Nanobody substitutions against a Bacteroidales heavy-metal-associated domain

The starting design is a nanobody modelled against a heavy-metal-associated domain-containing protein from Bacteroidales. All structures and effects are computational predictions, and none has been confirmed experimentally.

Target: MKTVNLKVKNMKCMGCVNSIQNSLTGMNGINDVKIDLTNQTVTLTYESDNALEDVFSKLKDIGYPAEKL

Starting design: QVQLQESGGGLVQAGESLRLSCAASGGTLRIYAMGWFRQAPGKEREFVASITVDGSKKYAMDFVKGRFTISRDNSKNTLYLQMNSLKPEDTAVYYCAALVPTLGGGSIWTRFYWGQGTQVTVSS

The predicted pose of the binder on its target:
């Protein structure tokens, strides 16, 4: 299990937080999703590099492209 | 734990107005932001509007802009949603939500708290 911090500059309100949370929760190999709206960060644990790539793809698809911190 | 209690829902005719209230209580937890979501029968809960705790930023979805106004009374820790020009498609259970900072694992993150919902019904 590895941990990553992502910056999501497009996350501005609780509507954004809700969308990101719902999309990432339940993804295969993704655990412990935590969102900090104030700093615009998403922290999660992932089981494989493929699982993390799926997160980047999912976030891009829903309009919240992320950068690895 | 933050507790949220909505009020002000009811049955109104299209074109009329309602004002929803949400009182926040439950100890010393700080709130980052408060907002409203709604859920119509058979649909997913959808974001309506939110306001930061200092009132500096407000967000609302396009489908309600110009009709709904979100506000907060800091002295009462109460969130409001003024809903004008109501339409039948606004019929839903309206939920108050709060984002509350939580310290865990050496970092701060935001947690959702939800009210029980208040029914708004708009007849044509």
């Amino acid at each position: 299990m590895k941990t990553v911090n992502l910056k999501v500059k497009n996350m501005k309100c609780m509507g954004c937080v809700n969308s990101i949370q719902n999309s990432l929760t339940g993804m295969n190999g993704i655990n412990d999703v935590k969102i900090d709206l104030t700093n615009q960060t998403v922290t999660l644990t992932y089981e494989s590099d493929n699982a993390l790539e799926d997160v980047f793809s999912k976030l891009k698809d829903i309009g919240y492209p992320a950068e690895k911190l | 734990q933050v507790q949220l209690q909505e009020s002000g829902g009811g049955l109104v005719q299209a074109g009329e107005s309602l004002r929803l209230s949400c009182a926040a209580s439950g100890g010393t937890l700080r709130i980052y932001a408060m907002g409203w979501f709604r859920q119509a029968p058979g649909k997913e809960r959808e974001f309506v509007a939110s306001i930061t705790v200092d009132g500096s930023k407000k967000y609302a979805m396009d489908f309600v802009k110009g009709r709904f106004t979100i506000s907060r009374d800091n002295s009462k820790n109460t969130l409001y949603l003024q809903m004008n020009s109501l339409k039948p498609e606004d019929t839903a259970v309206y939920y108050c939500a709060a984002l509350v900072p939580t310290l865990g694992g050496g970092s701060i993150w935001t947690r959702f708290y939800w009210g029980q919902g208040t029914q708004v019904t708009v007849s044509s």

Numbering is sequential along each chain. Binder residues Phe37 and Phe47 (framework), Ser50 and Tyr59 (CDR2), and Leu99 and Phe112 (CDR3) surround the target's Lys12–Asn18 loop and helix, while CDR3 also meets the target strand at Lys34 and Ile35. Each mutant is compared with its parent, the best design up to that point.

1. L99Q replaces a CDR3 leucine that packs on target Met14. The mutant is expected to fall short of the parent in binding. Gln99 hydrogen-bonds to the backbone of target Ile35 and the pose shifts, adding CDR1 and CDR2 contacts but breaking binder Thr110's backbone pairing with Ile35. A polar amide probably suits this nonpolar site poorly.

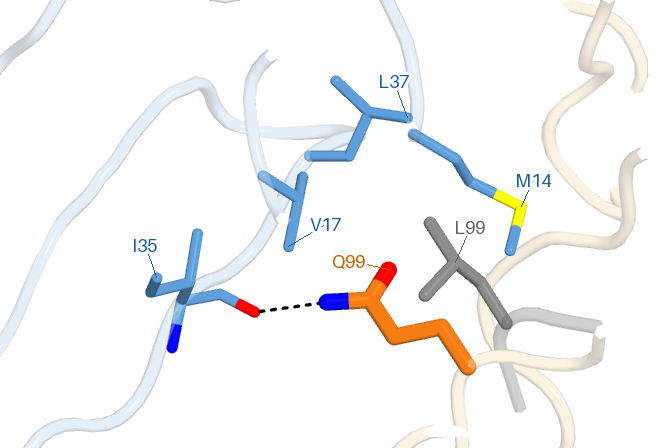
L99Q near target Met14, Val17, Ile35 and Leu37, with the old side chain gray, the new one orange and target residues blue. The close-ups each come from a single predicted structure, whose polar contacts are dashed; the text goes by what most predictions agree on, which may be fewer bonds.

2. G35F changes a CDR1 glycine that grazes target Met14. The modelled complex binds far less tightly than the parent. No reliable pose emerges, perhaps because the ring occupies space that Met14 needs.

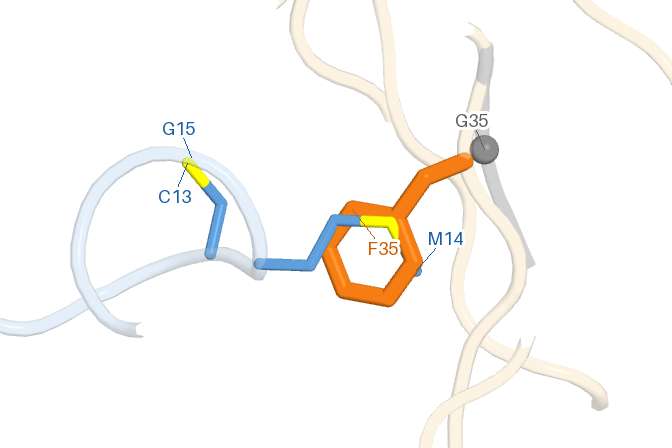
G35F overlaid on the parent's pose, with target Cys13, Met14 and Gly15.

3. G35L puts a smaller, aliphatic side chain on the same glycine beside target Met14. The target is predicted to be bound far worse. Placement is again uncertain, suggesting that bulk of either kind is the obstacle.

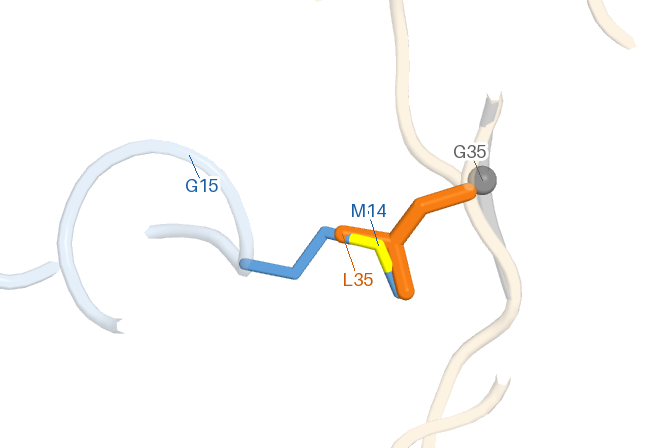
G35L overlaid on the parent's pose, with target Met14 and Gly15.

4. F112S removes the CDR3 ring that lies against target Met14, Val17 and Asn18. Predicted binding suffers severely, and no dependable pose is found. Serine is presumably too small and polar to cover this face of the helix.

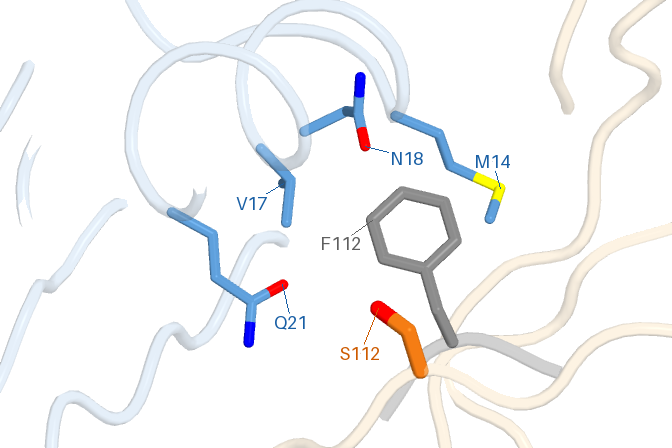
F112S with target Met14, Val17, Asn18 and Gln21.

5. T110Y replaces the CDR3 threonine that pairs, backbone to backbone, with target Ile35. The complex is expected to form less readily. Tyr110 loses that pairing, instead packing on target Val17 and Ile35–Leu37 and hydrogen-bonding to Gln21 and Leu37, while binder Ile108 pairs with target Val33. The large ring seems to realign CDR3 along the strand, at a cost the new contacts do not repay.

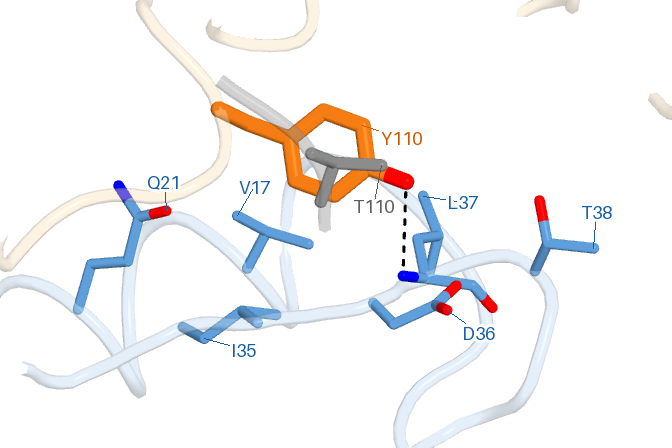
T110Y with target Val17, Gln21, Ile35, Asp36 and Leu37.

6. A33I enlarges a CDR1 alanine that only brushes target Met14. The mutant is expected to roughly equal the parent, which is retained. Ile33 packs on Met14, so there is apparently room here, but extra nonpolar contact alone brings no clear benefit.

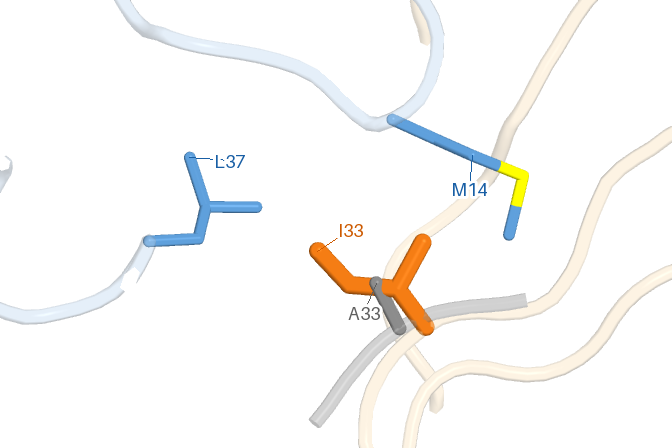
A33I with target Met14 and Leu37.

7. Y59E+T110P+F112M alters the CDR2 tyrosine on target Lys12 and Cys13, the threonine paired with target Ile35, and the phenylalanine on the target helix. The modelled complex binds far less tightly and has no trustworthy pose. Proline lacks a backbone NH for strand pairing, and both aromatic rings are gone, but these effects cannot be separated.

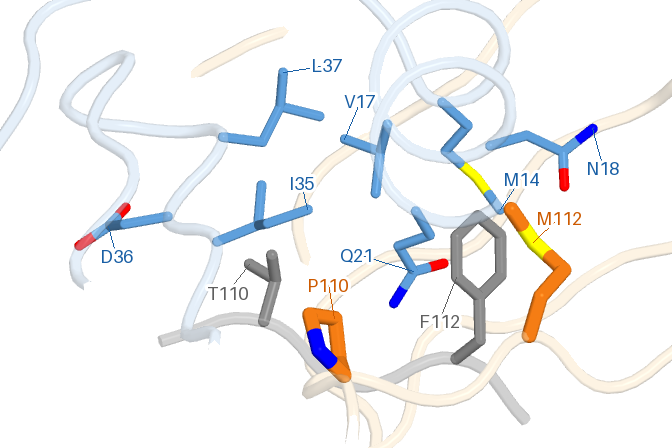
T110P and F112M with target Met14, Val17, Asn18 and Ile35.

8. A33E+T102V+W109Y changes the alanine near target Met14, a CDR3 threonine with no persistent target contact, and a CDR3 tryptophan resting on target Lys34. The target is predicted to be bound far better, and this mutant becomes the parent. Glu33 packs on target Cys13 and Met14 and hydrogen-bonds to the Met14 backbone. Val102 makes no lasting contact, and Tyr109 still rests on Lys34. A carboxylate suits the exposed NH groups at the start of a helix, making Glu33 a plausible contributor, although no mutant isolates it.

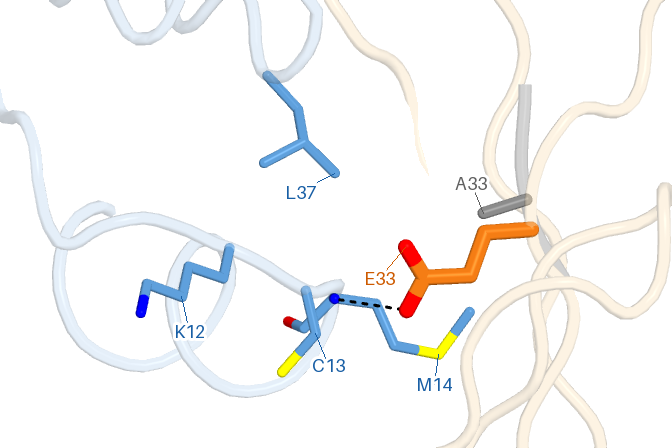
A33E with target Lys12, Cys13, Met14 and Leu37.

9. G35W places the largest side chain at the glycine that skims target Met14. The complex is expected to form far less readily. As with phenylalanine and leucine, the binder cannot be placed reliably, consistent with crowding around Met14.

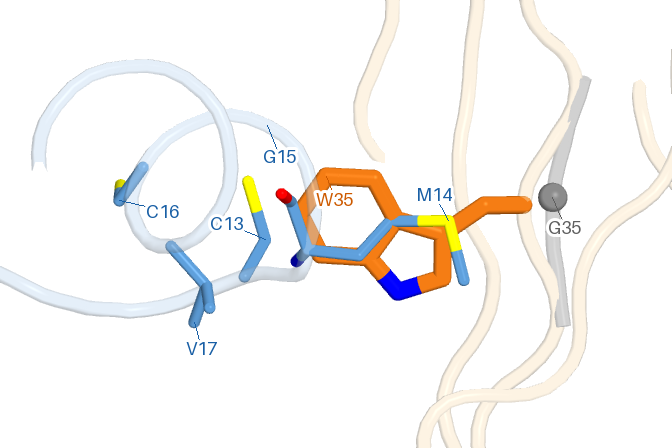
G35W overlaid on the parent's pose, with target Cys13 through Val17.

10. A97I enlarges a CDR3 alanine that packs on target Met14. Predicted binding suffers greatly, and no convincing pose remains. The branched side chain probably fills part of the pocket that receives the methionine.

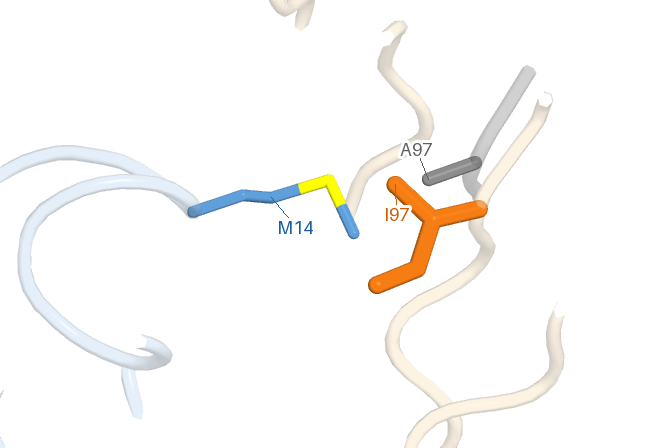
A97I with target Met14.

11. T110N replaces the threonine that pairs with target Ile35 and, in this parent, also hydrogen-bonds to the Ile35 and Leu37 backbone. The mutant is expected to surpass the parent and is carried forward. Asn110 keeps the pairing and the Leu37 bond, and binder Leu99 now also reaches target Val17 and Leu37. Asparagine may let CDR3 settle closer without disturbing its alignment.

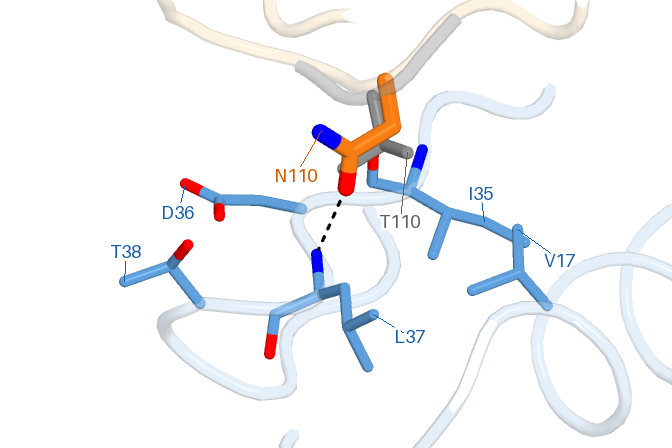
T110N with target Val17, Ile35, Asp36 and Leu37.

12. I108S changes a CDR3 isoleucine in marginal contact with target Asp36. The modelled complex binds about as tightly as the parent, which stays. Ser108 hydrogen-bonds to Asp36, but a bond at the rim probably gains little over bonding to water.

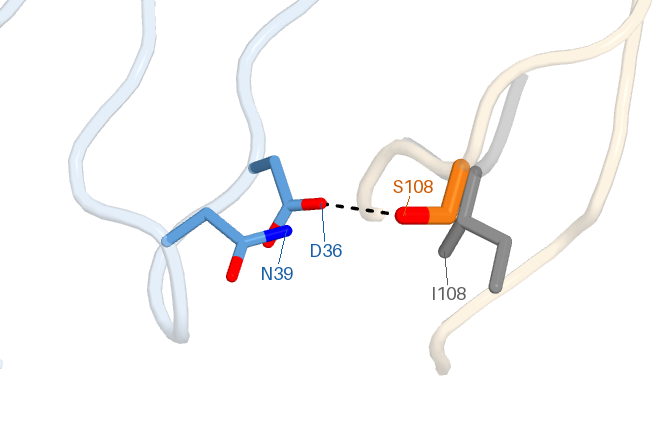
I108S with target Asp36 and Asn39.

13. I108F puts a ring at the same position beside target Asp36. The target is predicted to be bound about as well, and Ile108 is kept. Phe108 also hardly reaches Asp36, suggesting a peripheral, tolerant position.

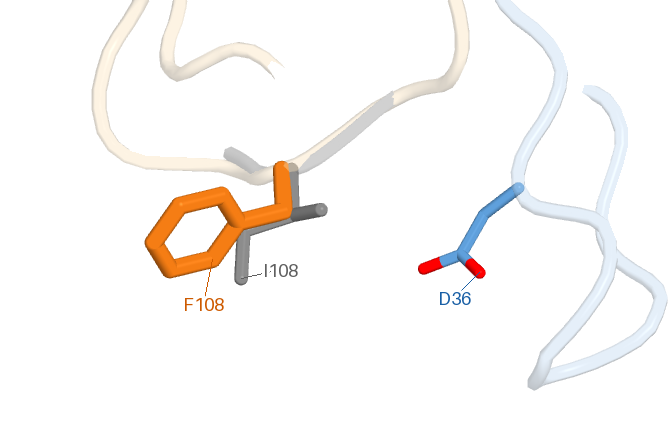
I108F with target Asp36.

14. Y32Q replaces a CDR1 tyrosine that packs on target Leu37. Predicted binding improves, and the mutant becomes the parent. Gln32 trades that packing for a hydrogen bond to target Thr38. A flexible amide may match this hydroxyl-bearing edge better than a rigid ring.

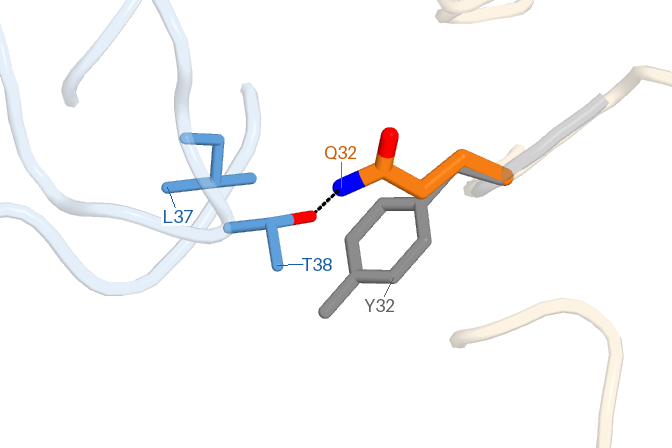
Y32Q with target Leu37 and Thr38.

15. L99V shortens the leucine that now spans target Met14, Val17 and Leu37. The complex is expected to form less readily. Val99 reaches only Met14, and binder Phe47 loses its contact with that methionine. Together with L99Q, this suggests that the site needs both length and nonpolar character.

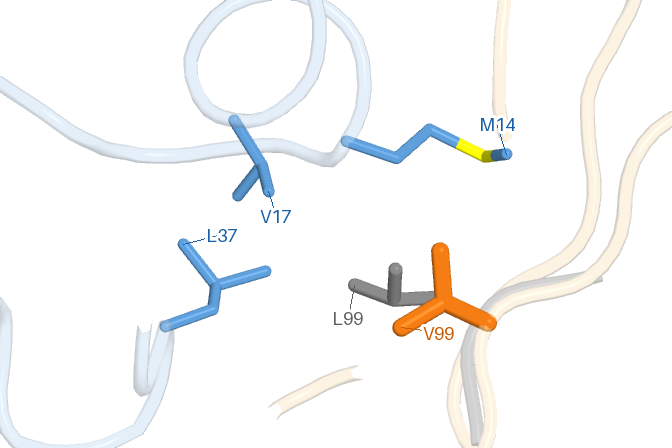
L99V with target Met14, Val17 and Leu37.

16. N110T reverts the asparagine that bonds to the backbone of target Ile35 and Leu37. The mutant is expected to fall short of the parent. Thr110 regains its extra bond to Ile35, but binder Leu99 loses target Val17 and Leu37. This mirrors T110N and implies that the packing matters more than the added bond.

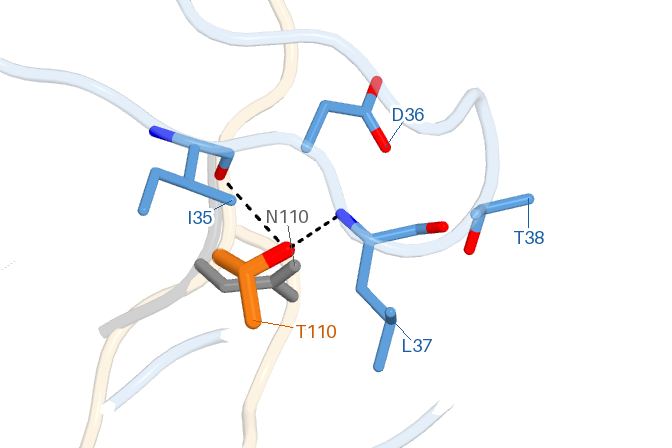
N110T with target Ile35, Asp36, Leu37 and Thr38.

17. Y59M+Y109W+F112H changes the binder's rings on target Lys12 and Cys13, on Lys34, and on Met14, Val17 and Asn18, respectively. The modelled complex binds far less tightly. Met59 holds only Cys13, Trp109 stays on Lys34, and His112 exchanges packing on Met14 for a bond to its backbone. Binder Lys57 and Trp114 gain contacts, while Phe47 loses Met14. Poorer enclosure of the methionine is a possible cause, but no single substitution can be blamed.

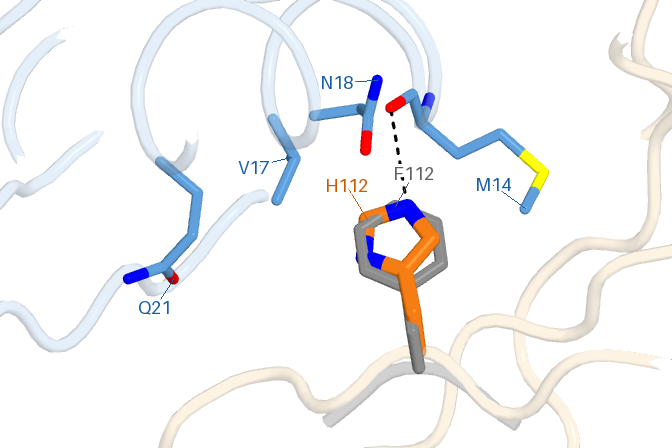
F112H with target Met14, Val17, Asn18 and Gln21.

18. Y59F removes the hydroxyl from the tyrosine that packs on target Lys12 and Cys13 and bonds to the Lys12 backbone. The target is predicted to be bound about as well, and Tyr59 is retained. Phe59 preserves the packing without the bond, so the hydroxyl appears dispensable.

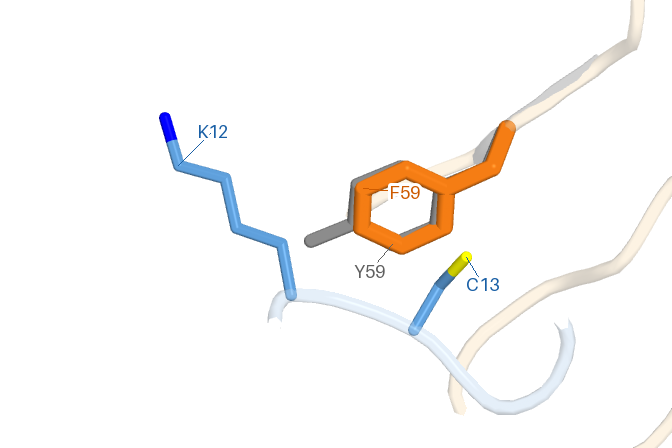
Y59F with target Lys12 and Cys13.

The best design carries Y32Q+A33E+T102V+W109Y+T110N. Its interface is modelled with confidence, and it is predicted to bind far better than the starting design.

Final design: QVQLQESGGGLVQAGESLRLSCAASGGTLRIQEMGWFRQAPGKEREFVASITVDGSKKYAMDFVKGRFTISRDNSKNTLYLQMNSLKPEDTAVYYCAALVPVLGGGSIYNRFYWGQGTQVTVSS

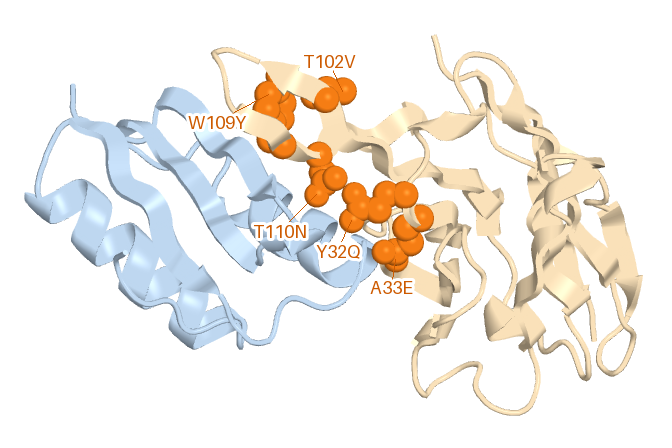
The final complex, with the target pale blue, the binder pale orange and side chains that differ from the start as orange spheres.

The predictions favor a roomy, nonpolar pocket for target Met14, lined by binder Phe37, Phe47, Leu99 and Phe112, with Gly35 and Ala97 kept small. Leucine at binder position 99 extends this packing to target Val17 and Leu37, and Asn110 supports it while pairing with target Ile35. Around the pocket, they favor Gln32 facing target Thr38, an aromatic ring at binder position 59 over target Lys12 and Cys13, and Glu33 at the Met14 backbone, though Glu33 was tested only together with Val102 and Tyr109. Binder position 108 tolerates varied side chains. The changes to avoid are bulk at binder positions 35, 97 and 110, a shorter or polar residue at 99, and a small polar one at 112.